# Designing a minibinder for a phage head-tail joining protein

The target is a head-tail joining protein from unclassified Caudoviricetes.

Target sequence: MAQEEFYLPGNLTGIATSGQFNGPEEDSEASVIYEHERCVAAWLEYTLENEGVSTTRRIQILPQPRNALSHSILPAGAKYRLIANVGNRGFFRGRIIY

Starting binder: DDFDRELLAIARGFDPDDPASIAAARAAFRELLRRYPGLYVEVRVTFPSGRRLRLDFRNDRDTEEFSFRFLD

Co-folded model of the target and the binder:
Amino acid sequence: MAQEEFYLPGNLTGIATSGQFNGPEEDSEASVIYEHERCVAAWLEYTLENEGVSTTRRIQILPQPRNALSHSILPAGAKYRLIANVGNRGFFRGRIIY
Amino acid sequence: DDFDRELLAIARGFDPDDPASIAAARAAFRELLRRYPGLYVEVRVTFPSGRRLRLDFRNDRDTEEFSFRFLD
Repeated sequence: MAQEEFYLPGNLTGIATSGQFNGPEEDSEASVIYEHERCVAAWLEYTLENEGVSTTRRIQILPQPRNALSHSILPAGAKYRLIANVGNRGFFRGRIIY
Repeated sequence: DDFDRELLAIARGFDPDDPASIAAARAAFRELLRRYPGLYVEVRVTFPSGRRLRLDFRNDRDTEEFSFRFLD
């Protein structure tokens, strides 16, 4: 079991992004444990790439989606980042456990 | 269930500058969608040329929605 800790402070533009991370070493379900203030939306974004072609998906974390389980397994080999719409002096922080 | 890798394989397999190849890829993406009931996703594909494609997929029990659009 591995984890990625994250902290995205709010700013005047309202969009905060994390640094890129590698996610799980093999395809894995994941849990997100988080807290937030003045955060209206957040996503986990991942990109798979092969020979210059890439595909990018976003998994919604906030607001909690009505039918989020359409694709819940995180692929190994992708590059991951968190994105949050969080107001000035707010935050989105936590960890992803996989 | 290898949706992400099948999606990437289709994206790698076509020439986004060839109309016949585009038509074949469009059909392949739609066929992939049909194999995943309950799927609701937006995907962006980026090619080495910098060209970008947006795919929107929804496979409901009575409704199939699929869009395929290059972004300028």

All structures here, and all verdicts on binding, are computed rather than measured.

## The first helix and the loops

Step 1. Binder Leu8, in the first helix, lies against target Leu48, Glu49, Asn50, Val53, Ser54 and Thr55; loop residue Tyr40 has no steady partner. Which direction does binding move with p.Leu8Met and p.Tyr40Pro?

Result: Upward, by prediction, giving a new running best. Met8 keeps every partner except Ser54, and Pro40 grazes target Arg57, Arg58 and Ala68. Binder Glu42 now meets target Arg58, while Asp4 loses a salt bridge. Flexible methionine may fit the patch better, or proline may stiffen the loop.

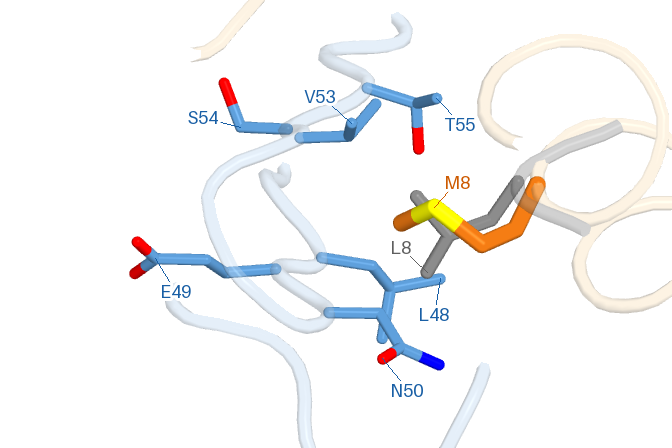
Close-up of p.Leu8Met by target Leu48, Val53 and Thr55, with the old side chain gray, the new one orange and the target blue. Each close-up shows one of several predicted models, with close polar atoms joined by dashes; only those that persist from model to model count as bonds in the text.

Step 2. The binder's Asp1 sits near like-charged target Asp27. Its Arg12 touches target Asn50 and Val53 and salt-bridges Glu51, and its Thr46 pairs backbones with target Ser54. Do p.Asp1Ser, p.Arg12Ile and p.Thr46Arg make a weaker binder?

Result: No, a stronger one is predicted, and all three carry forward. Ser1 makes a backbone hydrogen bond to Asp27 and touches target Ile73. Ile12 keeps the packing without the salt bridge, and Arg46 keeps the pairing. Relief of charge repulsion plausibly contributes.

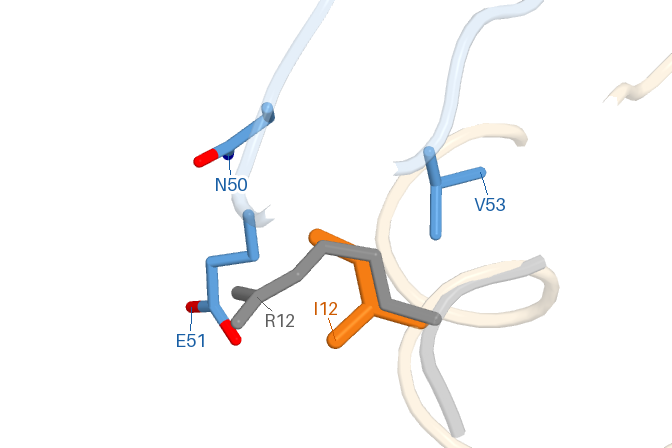
Close-up of p.Arg12Ile with target Asn50, Glu51 and Val53.

Step 3. Binder Met8 covers the target's Leu48–Val53 patch, loop residue Leu39 touches target Ala68 and His71, and Arg46 pairs with target Ser54. Does the p.Met8Arg, p.Leu39Ser, p.Arg46Thr variant bind less well than the running best?

Result: Yes, far less well in the prediction. Arg8 bonds to target Asn50 and Glu51 but abandons Leu48, Val53 and Thr55. Ser39 makes only glancing contact, and Thr46 still pairs. The new polar bonds probably cannot repay the lost nonpolar packing.

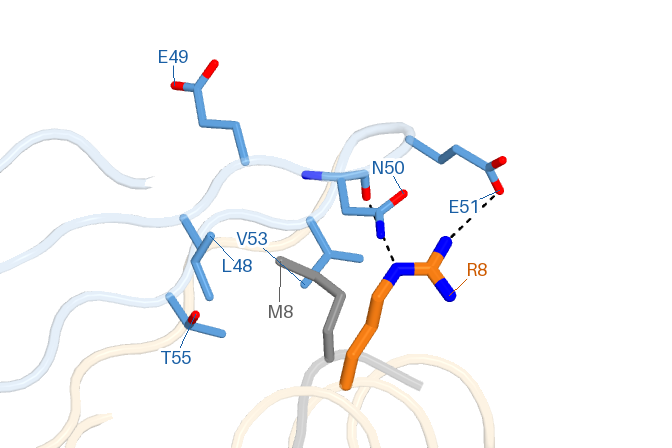
Close-up of p.Met8Arg with target Leu48, Asn50, Glu51, Val53 and Thr55.

Step 4. Binder Ser1 meets target Asp27 and Ile73, and Leu39 meets target Ala68 and His71. Does binding get worse or better with p.Ser1Thr and p.Leu39Gln?

Result: Worse, most likely, as modelled. Thr1 keeps serine's contacts, whereas Gln39 just brushes target Arg57, Ile59 and Ser72. That casts suspicion on the polar glutamine.

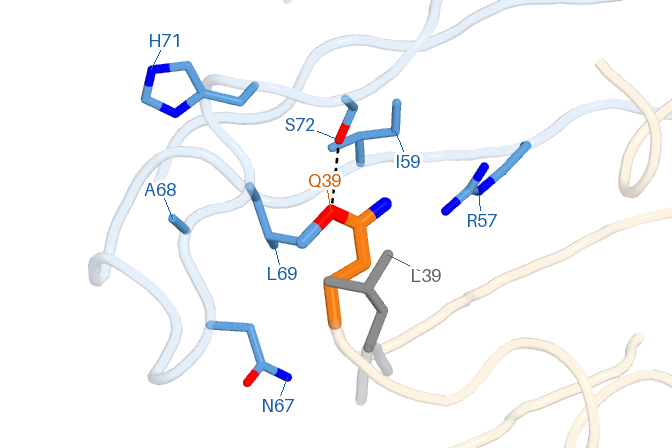
Close-up of p.Leu39Gln with target Arg57, Ala68, His71 and Ser72.

Step 5. Binder Ile12 rests on target Asn50, Glu51 and Val53, Gly13 has no steady partner, and Val41 grazes target Arg57. Which way does binding move with p.Ile12Val, p.Gly13Ala and p.Val41Ala?

Result: Nowhere; predicted binding stays about flat, and the running best stands. Val12 keeps the same partners, so a smaller branched side chain seems sufficient. Neither alanine makes steady contact. Binder Leu39 slips off target His71, suggesting that this contact alone is dispensable.

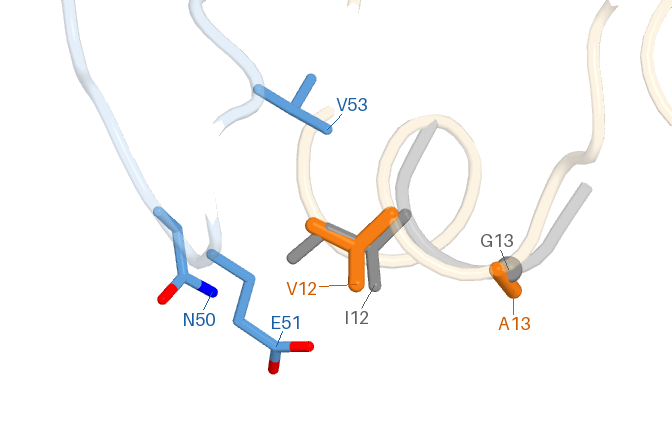
Close-up of p.Ile12Val and p.Gly13Ala with target Asn50, Glu51 and Val53.

## The strand edge and its surroundings

Step 6. Binder Asp4 hydrogen-bonds to target Tyr46 and touches Leu48 and Pro75, while Val43, in the first strand, leans on target Arg57. Do p.Asp4Glu and p.Val43Ile weaken the binder?

Result: Yes, it is predicted to be much weaker. Both positions keep their partners, and Glu4 even adds a salt bridge to Arg57, though binder Leu39 leaves target His71. The contacts do not explain so large a drop.

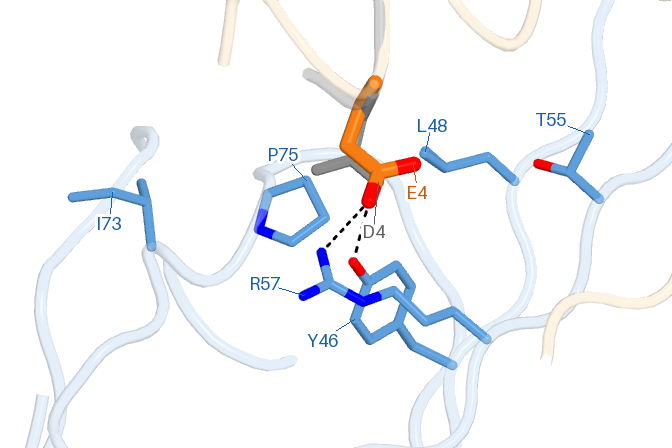
Close-up of p.Asp4Glu with target Tyr46, Leu48, Arg57 and Pro75.

Step 7. The binder's helical Asp2 and Leu33 have no steady partners. Its Arg44 pairs backbones with target Thr56, close to positively charged target Arg58. Does the p.Asp2Arg, p.Leu33Met, p.Arg44Thr variant bind less well than the running best?

Result: No, it is computed to bind better, and becomes the running best. Arg2 and Met33 make no steady contact. Thr44 keeps the pairing without the repulsion, and binder Pro40 gains a backbone hydrogen bond to target Arg57. Neutral, strand-friendly threonine may help, although the same repulsion disappears in step 5 without benefit.

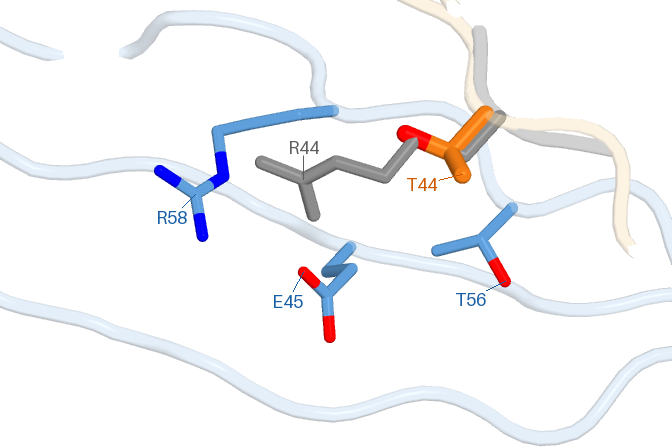
Close-up of p.Arg44Thr with target Glu45, Thr56 and Arg58.

Step 8. Binder Arg5 salt-bridges target Asp27, Leu39 touches target His71, and the binder's own Arg58, in its second strand, lies near target Arg66. Is binding worse or better with p.Arg5Ser, p.Leu39Trp and p.Arg58Leu?

Result: Worse, the prediction says. Ser5 and Leu58 have no steady partners, Trp39 only skims the surface, and binder Pro40 loses its hold. Removing one repulsion apparently cannot offset the lost salt bridge and loop contacts.

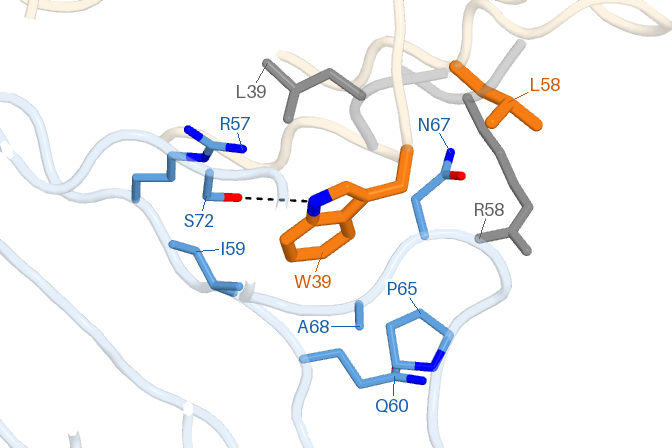
Close-up of p.Leu39Trp and p.Arg58Leu with target Arg57, Asn67 and Ala68.

Step 9. Binder Pro40 bonds to target Arg57 and touches Ala68, Val43 leans on target Arg57, and loop residue Pro48 meets target Gly52. Which direction does binding move with p.Pro40Ala, p.Val43Ile and p.Pro48Ile?

Result: Downward, as computed. Ile43 keeps its contact, but Ala40 and Ile48 scarcely reach their partners. The rigid prolines may hold both ends of the strand against the target.

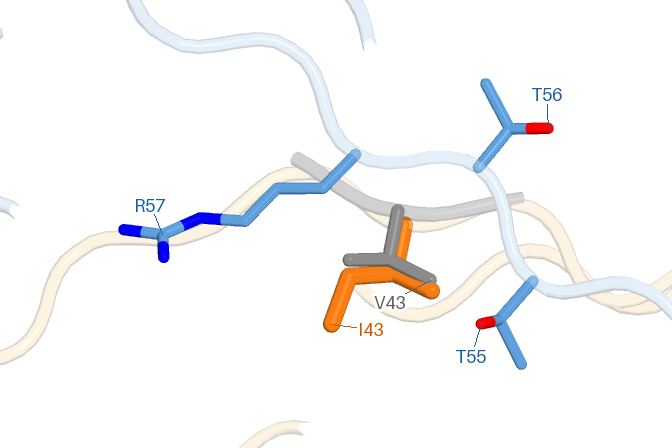
Close-up of p.Val43Ile with target Thr55, Thr56 and Arg57.

Step 10. Binder Phe3 grazes target Arg57, while Leu39 and Pro40 meet target His71, Ala68 and Arg57. Do p.Phe3Ser, p.Leu39Ile and p.Pro40Asn make a weaker binder?

Result: Yes, far weaker by prediction. No reliable binding arrangement emerges, so new contacts cannot be read. Losing an aromatic ring and a proline might loosen the binder's fold.

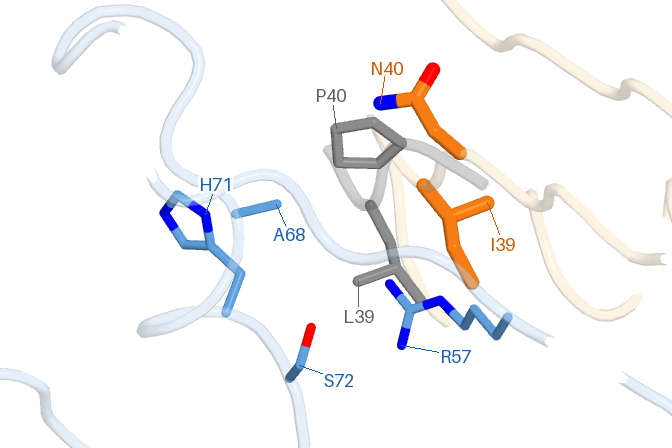
Close-up of p.Pro40Asn and p.Leu39Ile, overlaid on the earlier pose, with target Arg57, Ala68 and His71.

Step 11. Binder Leu39 touches target His71, Arg46 pairs with target Ser54, and Phe47 brushes target Gly52 and Val53. Does the p.Leu39Lys, p.Arg46His, p.Phe47Ile variant bind less well than the running best?

Result: Yes, much less well is the expectation, and its placement is uncertain. Lysine brings positive charge toward target arginines, and Phe47 may support the fold, but neither explanation is tested alone.

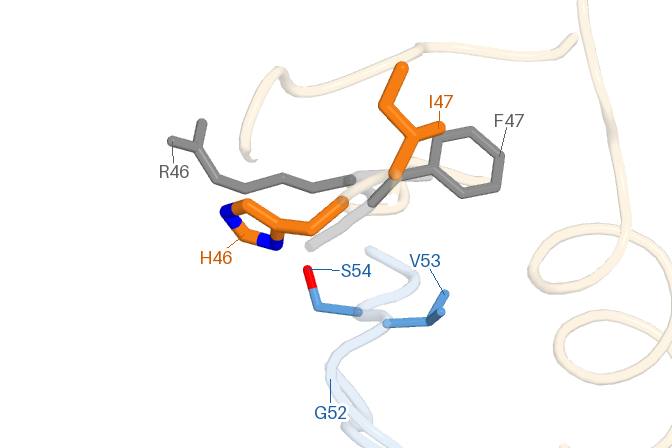
Close-up of p.Arg46His and p.Phe47Ile, overlaid on the earlier pose, with target Gly52, Val53 and Ser54.

## Where helix and strand meet the target

Step 12. Binder Ser1 meets target Asp27 and Ile73, Met8 covers the target's Leu48–Val53 patch, and loop residue Gly38 grazes target His71. Does binding get worse or better with p.Ser1Tyr, p.Met8Tyr and p.Gly38His?

Result: Much worse, most likely, going by the model. His38 settles against His71, but Tyr1 loses the hydrogen bond. Tyr8 bonds to the backbone of target Asn50 and gives up Leu48 and Thr55. Like arginine, it may be too large and polar for this patch.

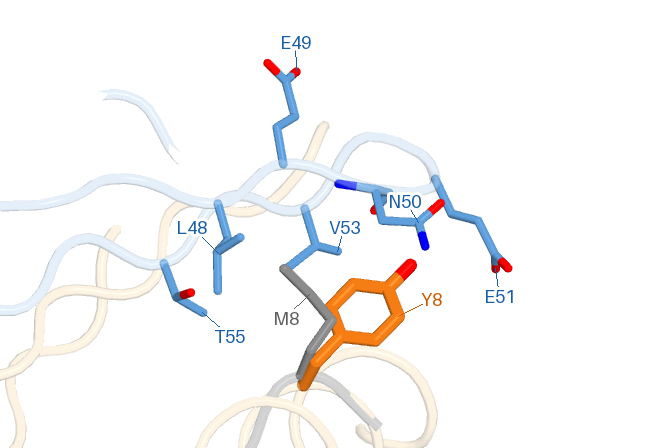
Close-up of p.Met8Tyr with target Leu48, Asn50, Val53 and Thr55.

Step 13. Binder Glu42 pairs backbones with target Arg58, and Val45 rests on target Thr55. Which way does binding move with p.Glu42Asp and p.Val45Arg?

Result: Steeply downward in the prediction, with no dependable pose. Aspartate is a poor strand former, and arginine puts a long, charged side chain where compact valine fits; either could disrupt the pairing.

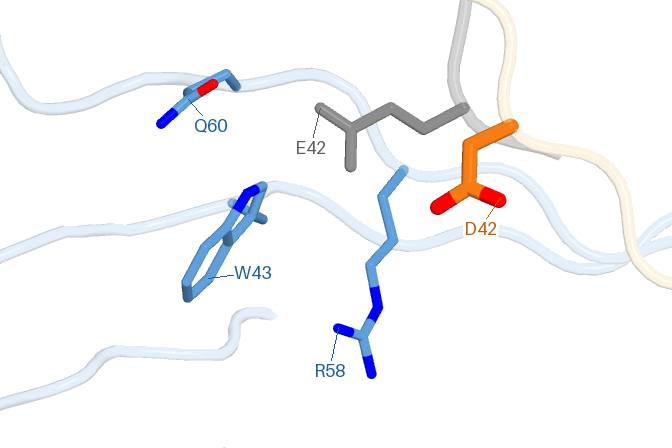
Close-up of p.Glu42Asp with target Trp43, Arg58 and Gln60.

Step 14. Binder Asp4 bonds to target Tyr46, Ile12 rests on target Asn50, Glu51 and Val53, and Leu39 touches target His71. Do p.Asp4Glu, p.Ile12His and p.Leu39Ile weaken the binder?

Result: Yes, predicted binding is far weaker. Glu4 again salt-bridges target Arg57, His12 hydrogen-bonds to Asn50, and Ile39 makes only faint contact. Both Glu4 variants fare badly, hinting that the extra length fits poorly.

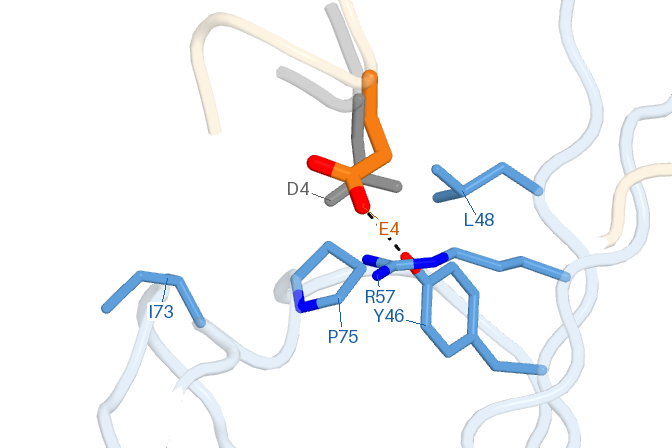
Close-up of p.Asp4Glu with target Tyr46, Leu48, Arg57 and Pro75.

Step 15. In the binder's first helix, Leu7 lies against target Thr55, and Ala11 grazes target Val53 and Thr55. Does the p.Leu7Ser, p.Ala11Val variant bind less well than the running best?

Result: Yes, far less well as modelled, and it cannot be placed with confidence. Serine removes nonpolar bulk, while branched valine may crowd the interface or strain the helix.

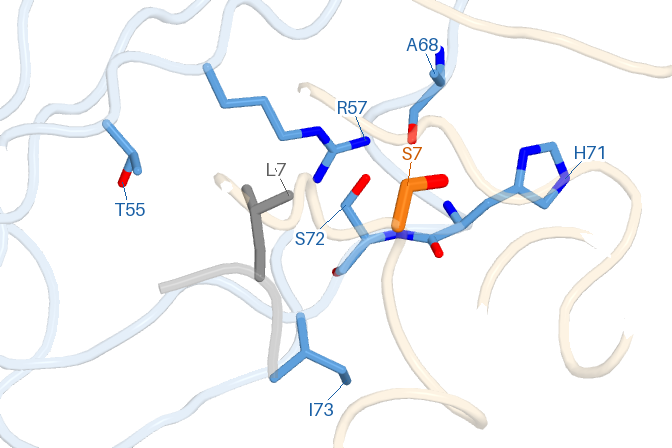
Close-up of p.Leu7Ser, overlaid on the earlier pose, with target Thr55, Arg57 and Ile73.

Step 16. Binder Asp4 meets target Tyr46, Leu48 and Pro75, Glu42 pairs with target Arg58, and Val43 leans on target Arg57. Is binding worse or better with p.Asp4Asn, p.Glu42Ile and p.Val43Gln?

Result: Far worse, the computation suggests. Asn4 keeps the Tyr46 bond but loses Pro75, and Gln43 still touches Arg57. Ile42 no longer pairs, and binder Pro40 loses its hydrogen bond. Removing two negative charges near target arginines may loosen this end of the strand.

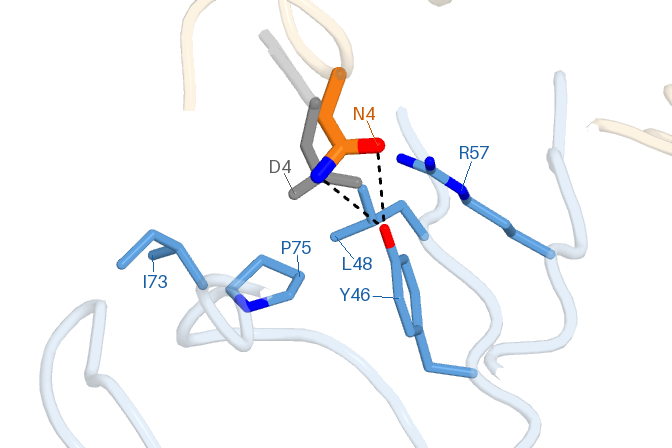
Close-up of p.Asp4Asn with target Tyr46, Leu48, Arg57 and Pro75.

## What this target wants

The overall best is the step 7 design, which carries the mutations of steps 1, 2 and 7. It is predicted to bind far better than the start, with a confidently modelled interface.

Final binder: SRFDRELMAIAIGFDPDDPASIAAARAAFRELMRRYPGLPVEVTVRFPSGRRLRLDFRNDRDTEEFSFRFLD

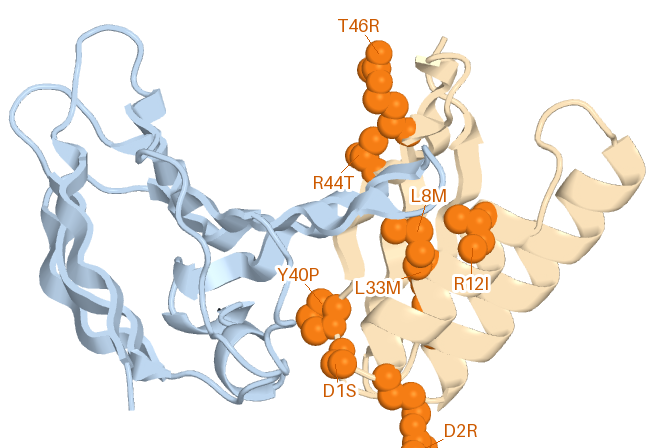
The final complex, with the target pale blue, the binder pale orange and side chains that differ from the start as orange spheres.

The predictions favor a binder strand whose residues 42, 44 and 46 pair backbones with target Arg58, Thr56 and Ser54. They favor acidic Glu42, neutral Thr44, compact valines at 43 and 45, and prolines at 40 and 48.

On the binder's helix, they favor nonpolar Leu7, Met8 and isoleucine or valine at 12, covering target Leu48, Val53 and Thr55. Short, acidic Asp4 suits target Tyr46, while Ser1 and Arg5 suit target Asp27. No variant replacing binder Leu39 fares as well as one keeping it.

Since mutations always come in groups, these preferences are inferences. The predictions argue against large polar side chains at binder position 8, lengthening Asp4, disturbing the paired strand, and trading nonpolar packing for extra salt bridges or hydrogen bonds.